A leucine on a loop of the target, a DDE-type integrase/transposase/recombinase from Lactobacillus, sits among the CDR2 side chains of a 119-residue nanobody. The structures and outcomes that follow are computed rather than measured, and may not reflect real binding.

Target sequence: VGKVADNLLQQHFDEERPYHVLHTDITEYALTNGKKVYISPVADEASLEIPACTASYSPDMELVLGMLDELETKLPAYSHPVIHSDQGSQYQSPTYQARLKEMELVQSMS

Starting nanobody: QVQLVESGGGLVQPGGSLRLSCAASGFTIIIYNLYWVRQAPGKGPEWLSHMIPIAGLVKYTDSVKGRFTISRDNAKNTLYLQMNSLKPDDTAVYYCVAGPFLGSIPLYWGQGTQVTVSS

Computed backbone of the complex, before any changes:
């Protein structure tokens, strides 16, 4: 009981500031023709907006790097948000992590 | 055809808990904006909670923060609302609502499930 309440109170202090904490994940979606598409959005925790979203038939590095390229066009000047994901293999890739450093984003994983 | 069906409502004492379910068909909930909305007799609708597509970040209205939890089960294509510490003021018809990933229309509404909190 106390653990849930503490987390909710702590979240209230930072959730109102856009482009401080971003979340990203990949999901697959089955099309009616039997093909699968993989979708990689990034969402802003404060506003719940999705400033970037890419899709591909392959869950490769182009999917997540393309998302980061789109995100870069939307980030406010001098913004250095945390970008949070699960521990998926794409997010553990040196290529992904190098791109985050180029963009001055701070990586977080659950 | 798109359909949302709520269930799990009923009569509960103050301080009690209920879990509402919203079974979706005709679309895949992971790529939709999902909401819970309630309407008490003689009042306008109150939008309680919002879950965004894919990443699943959530927001709640102040009246239910800390007591209600929205969640989804993508394998069952079902949205849930766990309601704890229920109060008589929570008495209402509860609706699940789905909206498209991008854009604001159309919104799809369930038919609602009644929740009554009384001693």
């Amino acid at each position: 009981v106390g653990k849930v309440a503490d987390n909710l109170l702590q979240q209230h202090f930072d959730e109102e500031r856009p482009y401080h904490v971003l979340h990203t994940d990949i999901t697959e979606y089955a099309l009616t023709n039997g093909k699968k598409v993989y979708i990689s959005p990034v969402a802003d925790e404060a506003s719940l907006e999705i400033p970037a979203c890419t899709a591909s038939y392959s869950p490769d590095m182009e999917l997540v790097l393309g998302m980061l390229d789109e995100l870069e066009t939307k980030l406010p000047a001098y913004s250095h948000p945390v970008i949070h994901s699960d521990q998926g293999s794409q997010y553990q890739s040196p290529t992904y992590q190098a791109r985050l450093k180029e963009m001055e984003l701070v990586q977080s994983m659950s | 055809q798109v359909q949302l069906v709520e269930s799990g409502g009923g009569l509960v004492q103050p301080g009690g808990s209920l879990r509402l379910s919203c079974a979706a068909s005709g679309f895949t909930i992971i790529i939709y904006n999902l909401y819970w909305v309630r309407q008490a007799p003689g009042k306008g609708p109150e939008w309680l909670s919002h879950m965004i597509p894919i990443a699943g970040l959530v927001k709640y209205t102040d009246s239910v923060k800390g007591r209600f939890t929205i969640s989804r089960d993508n394998a069952k294509n079902t949205l849930y609302l766990q309601m704890n510490s229920l109060k008589p003021d929570d008495t209402a018809v509860y609706y699940c609502v789905a909206g498209p990933f991008l854009g604001s229309i159309p919104l799809y509404w369930g038919q609602g499930t009644q929740v009554t909190v009384s001693s």

That leucine is target L48, met by binder H50, I52, L57 and K59. Binder I54 lies on the target's strands, CDR1 covers target T27 and Y29, and CDR3 supplies F101. Each variant is made from the best design so far, the incumbent, and compared with it. Mutations always refer to the binder.

The first variant combines T28V, I31L, I52P and L57V. Binder T28 and I31 touch target Y29, I52 touches target L48, and L57 spans target H23, A43, E45 and L48. The variant is predicted to perform worse than the incumbent. It has no reliable pose, and the blame cannot be assigned to any one mutation.

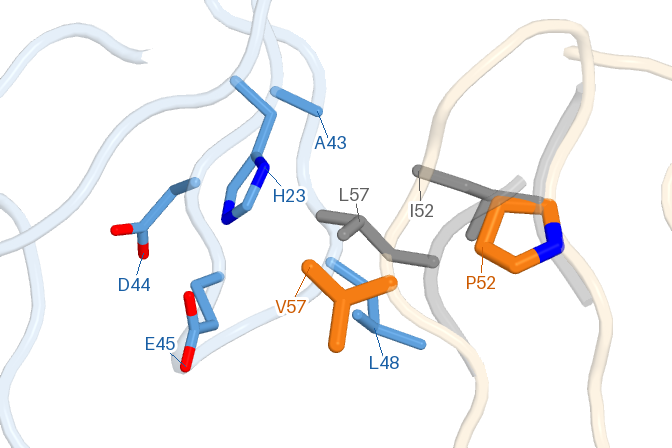
L57V and I52P overlaid on the earlier pose near target H23, A43, E45 and L48, with old side chains gray, new ones orange and target residues blue. These views use one predicted model apiece and draw its polar contacts as dashes; the discussion ignores those that don't recur across predictions.

I52N alone puts an amide in place of the isoleucine resting on target L48. Compared with the incumbent, the prediction comes out worse. No dependable placement emerges, suggesting that in this background a polar group does not make up for the hydrophobic contact it replaces.

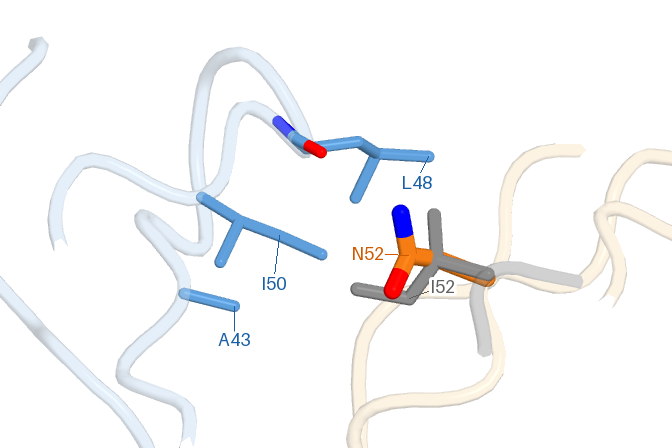
I52N overlaid on the earlier pose near target A43, L48 and I50.

F101Y adds a hydroxyl to the CDR3 ring lying against target I50 and C53. With this mutation, predicted binding weakens. The new contacts are uncertain, but a hydroxyl may be costly to bury against such nonpolar neighbours.

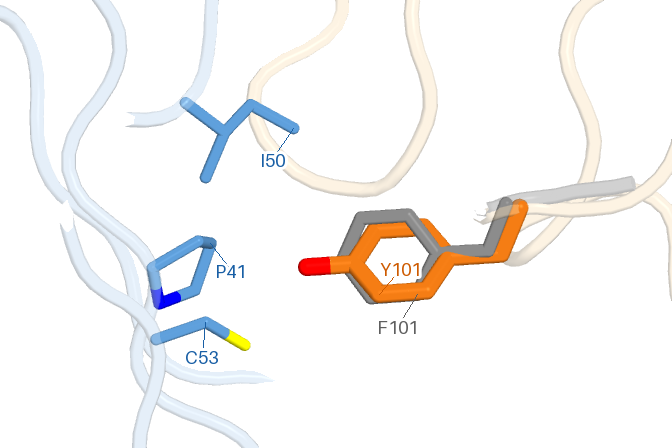
F101Y overlaid on the earlier pose near target P41, I50 and C53.

I52F exchanges the isoleucine at target L48 for an aromatic ring. Modelled binding moves downward, and the pose is unresolved. Hydrophobicity alone seems insufficient here, perhaps because the ring is too bulky.

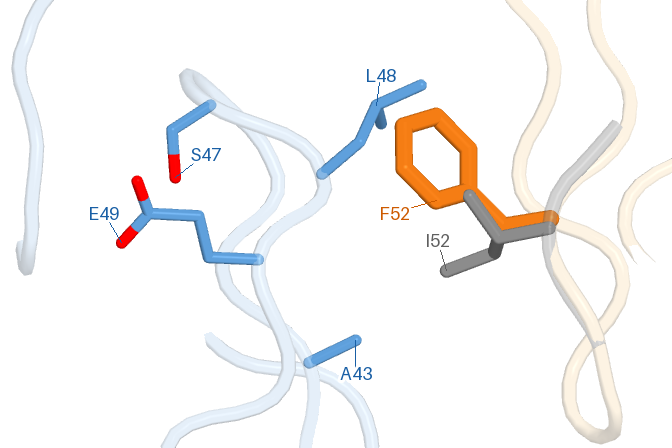
I52F overlaid on the earlier pose near target S47, L48 and E49.

The next variant joins I31L, I52S, I54V and L57Y. On the target, the original residues touch, respectively, Y29; L48; T27, I39 and P41; and H23, A43, E45 and L48. It is expected to perform worse than the incumbent. With no trustworthy pose and several side chains reshaped at once, the cause stays open.

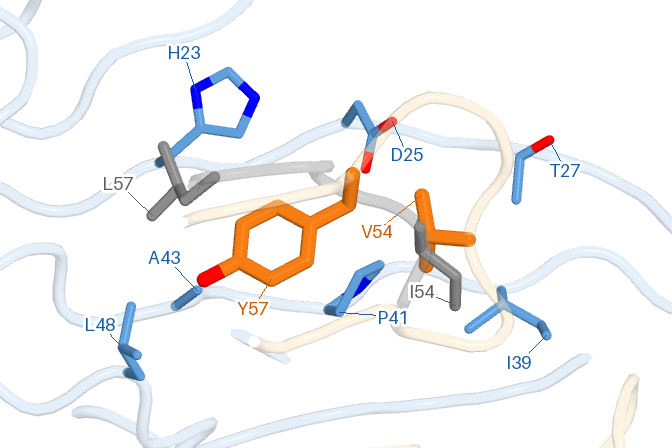
I54V and L57Y near target H23, T27, I39, P41 and L48.

T28P and I31L alter the residues on target Y29, while V58T and S104M, in the same variant, alter residues with no stable target contact. The computed result is worse than the incumbent's, without a settled pose. Every variant containing I31L has lost, but none separates it from its companions.

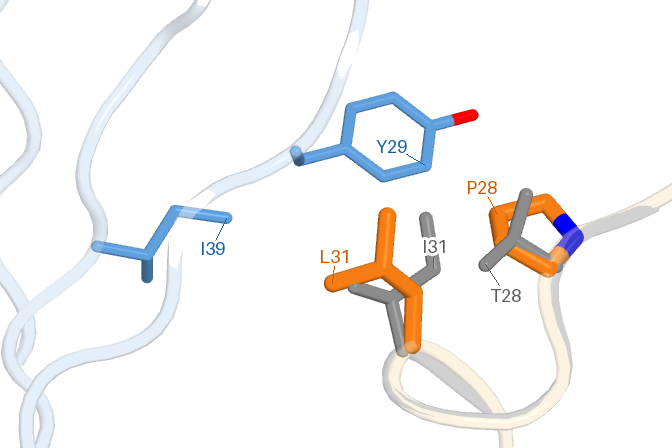
I31L and T28P overlaid on the earlier pose near target Y29 and I39.

K59Y replaces a CDR2 lysine that hydrogen-bonds to the backbone of target A46 and leans on target L48. With tyrosine, predicted binding weakens and the nanobody cannot be placed with confidence. A rigid ring probably cannot mimic a flexible chain tipped with a charged hydrogen-bond donor.

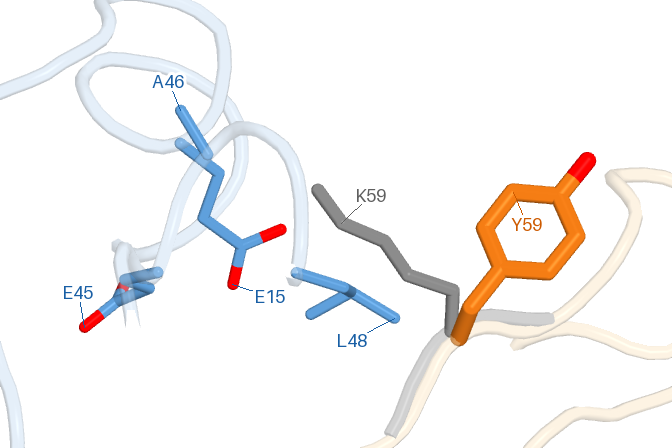
K59Y overlaid on the earlier pose near target E45, A46 and L48.

I54H puts an imidazole where isoleucine covers target T27, I39 and P41. Expected binding declines. No firm pose is available, but a polar ring plausibly suits this largely nonpolar patch less well than an aliphatic chain does.

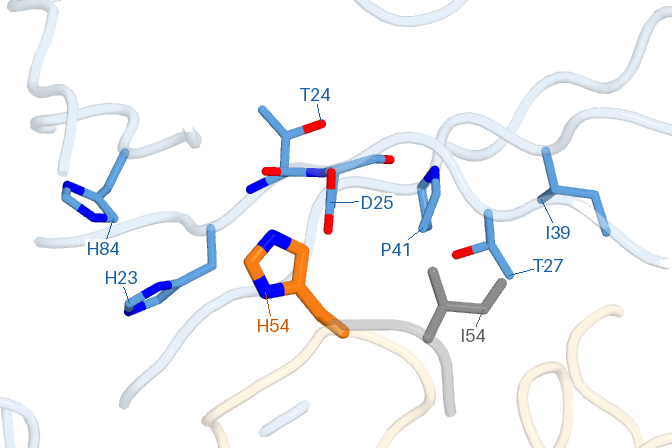
I54H near target D25, T27, I39 and P41.

A55L enlarges a CDR2 alanine that only grazes target A43. The variant is predicted to perform far better than the incumbent, and takes its place. The leucine reaches across target H23, T24, D25, P41 and A43. Binder F101 also gains target P41, while binder I30 and L57 lose target T27 and E45, respectively. The likely explanation is that leucine fills space the methyl group leaves empty, burying enough strand surface to outweigh those losses.

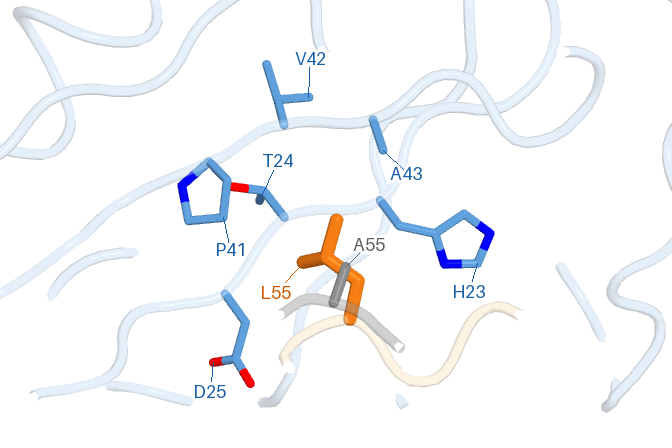
A55L near target H23, T24, D25, P41 and A43.

On the A55L background come I52N, V58T, S104M and I105E. Binder I52 now touches target L48 and I50, and the other three make no persistent contact. Compared with the incumbent, the prediction is better, and all four mutations carry forward. The pose shifts, with N52 lying against target L48 and hydrogen-bonding to its backbone. Binder T58 just brushes that leucine, while M104 and E105 in CDR3 still lack a stable partner. Binder I30, H50 and P53 gain target Y29, F13 and I50, respectively; binder I31 loses target Y29, and L55 loses target H23 and T24.

Since I52N alone loses in the starting design, its effect may depend on context. L55 or the accompanying mutations could allow a pose that satisfies the amide, but none of the four can be credited individually.

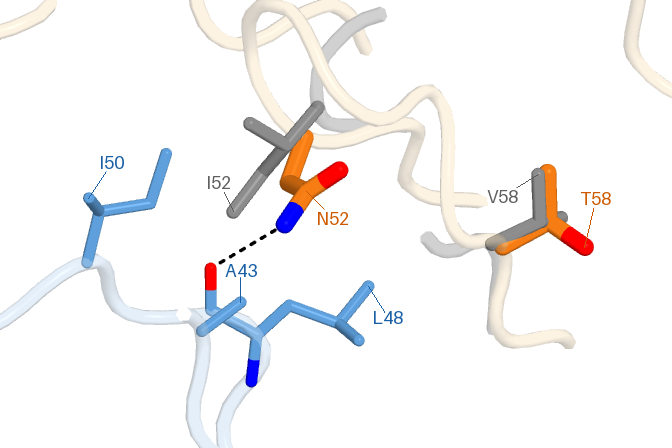
I52N and V58T near target A43, L48 and I50, with the old binder overlaid on the new pose.

I54V shortens the side chain on target T27, I39 and P41 by one carbon. With valine, modelled binding weakens. It touches the same residues, though perhaps less snugly. Elsewhere, binder L55 regains target T24, but binder K59 loses a salt bridge that the incumbent makes with target E16, which may also contribute.

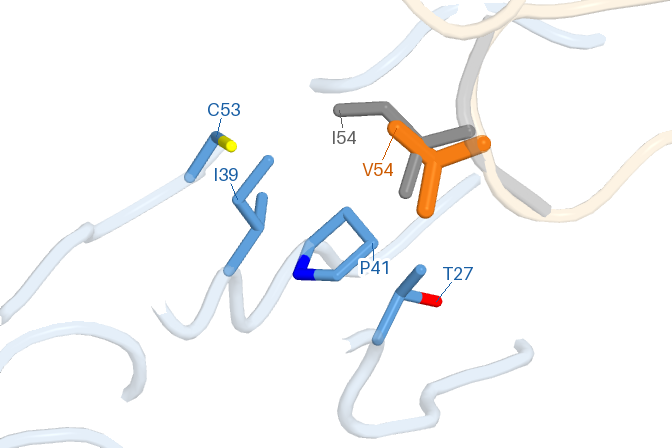
I54V near target T27, I39, P41 and C53.

N52K, L57I, T58D and K59P together rework CDR2 around target L48, which all four old residues touch, T58 only lightly. N52 bonds to that leucine's backbone, and L57 also meets target H23. K59 rests on target F13, pairs with target E16 and bonds to the backbone of target E45. Predicted binding falls steeply, and no credible pose remains. Proline cannot supply lysine's polar interactions, and aspartate adds negative charge near an acidic region, but these possible causes cannot be separated.

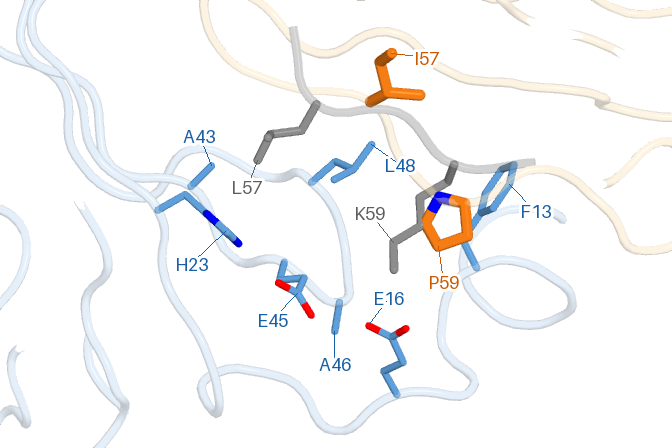
K59P and L57I overlaid on the earlier pose near target F13, E16, H23, E45 and L48.

I54M offers target T27, I39 and P41 a longer, unbranched chain in place of isoleucine. The variant is expected to perform better than the incumbent, and replaces it. Methionine keeps those contacts and extends to target C53, while binder I31 and L55 recover target Y29 and T24, respectively. Taken with the valine and histidine results, this suggests that the patch rewards nonpolar reach and flexibility.

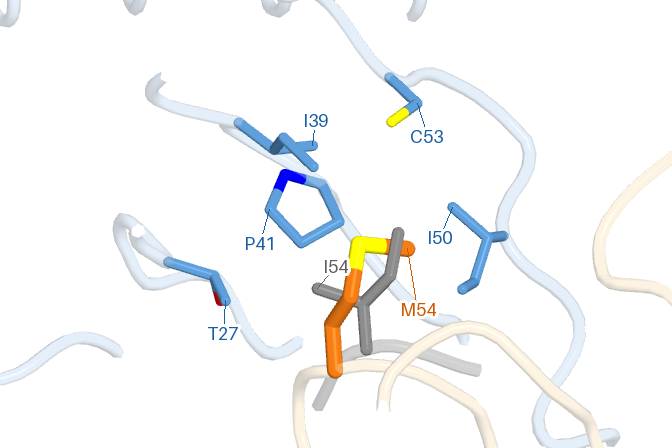
I54M near target T27, I39, P41 and C53.

H50I makes an aliphatic residue of the histidine beside target L48. Against the incumbent, the computed result is worse. The new isoleucine touches target F13 and L48, binder Y35 and W47 gain target L8, and binder K59 gains target L9, but binder F101 loses target C53. Added contact near the target's N-terminus may not repay a poorer fit at the main patch.

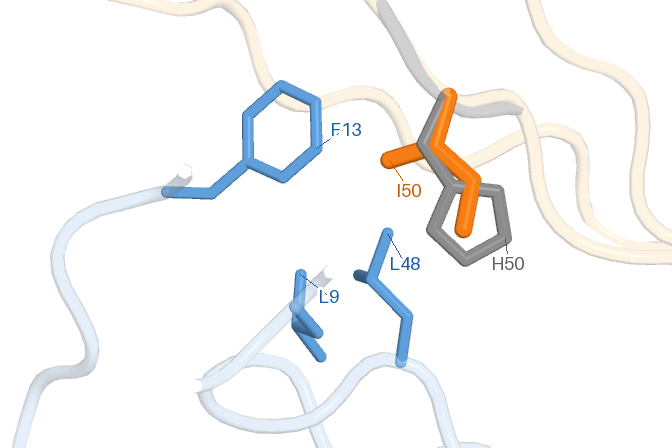
H50I near target L9, F13 and L48, with the old binder overlaid on the new pose.

N33Y installs a large ring at a CDR1 position with no lasting target contact. With it, predicted binding weakens sharply. The tyrosine meets target E49 and hydrogen-bonds to the backbone of target I50, and the pose shifts. Binder L102 gains target F13 and E49, but binder I31, M54 and F101 lose target Y29, T27 and I50, respectively, and binder E105 approaches the like-charged target D6. The new contacts apparently come at the expense of more valuable ones.

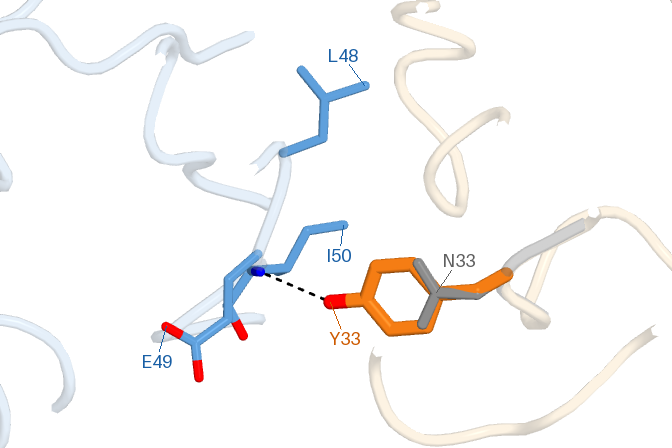
N33Y near target L48, E49 and I50, with the old binder overlaid on the new pose.

L57V trims the leucine bridging target H23 and L48. Modelled binding drops a long way. Valine retains both partners and binder L55 adds target V42, so the contacts do not explain the loss. A shorter chain that branches next to the backbone might fit more loosely or strain the loop.

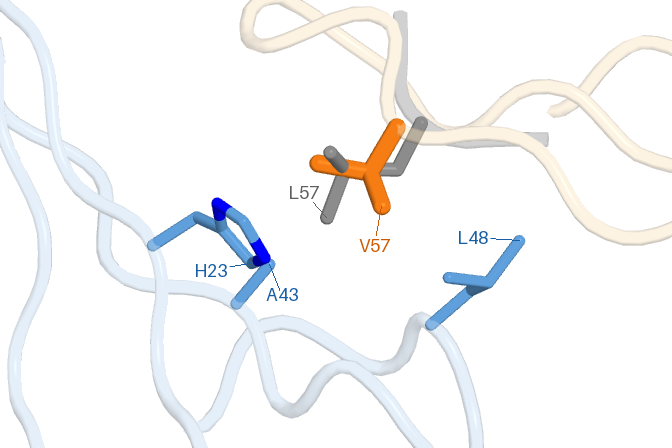
L57V near target H23, A43 and L48.

The best design overall carries I52N, I54M, A55L, V58T, S104M and I105E. It is predicted to bind far better than the starting nanobody, with moderate confidence in the modelled interface.

Final nanobody: QVQLVESGGGLVQPGGSLRLSCAASGFTIIIYNLYWVRQAPGKGPEWLSHMNPMLGLTKYTDSVKGRFTISRDNAKNTLYLQMNSLKPDDTAVYYCVAGPFLGMEPLYWGQGTQVTVSS

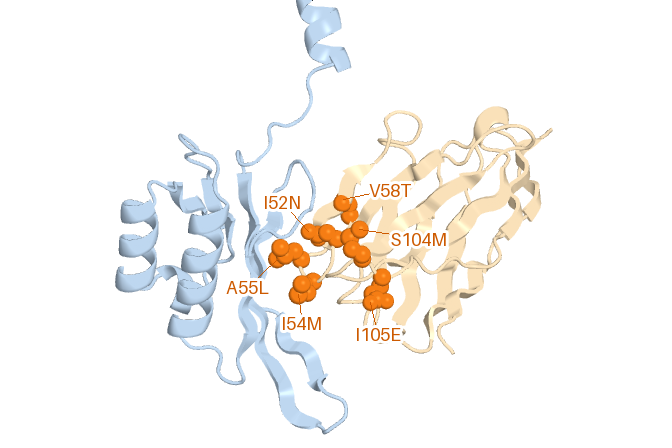
The whole final complex, with the target pale blue, the binder pale orange and side chains that differ from the start as orange spheres.

For this target, the predictions favor an interface carried by CDR2, with long nonpolar side chains on the strands. The clearest preferences are leucine at binder position 55, over target H23 to D25, P41 and A43, and methionine at 54, over target T27, I39, P41 and C53. Around target L48, they favor histidine at binder position 50, leucine at 57, and lysine at 59 to reach target E16 and the loop backbone. Asparagine at 52 offers another backbone hydrogen bond, but is supported only alongside its accompanying mutations. On the flanks, binder F101 covers target I50 and C53, and binder T28, I30 and I31 gather at target Y29.

The predictions argue against shortening binder positions 54 or 57, placing polar rings at 54 or 101, and introducing bulky aromatics at 33, 52 or 59. They favor filling space beside existing contacts over reaching for new ones that disturb the fit.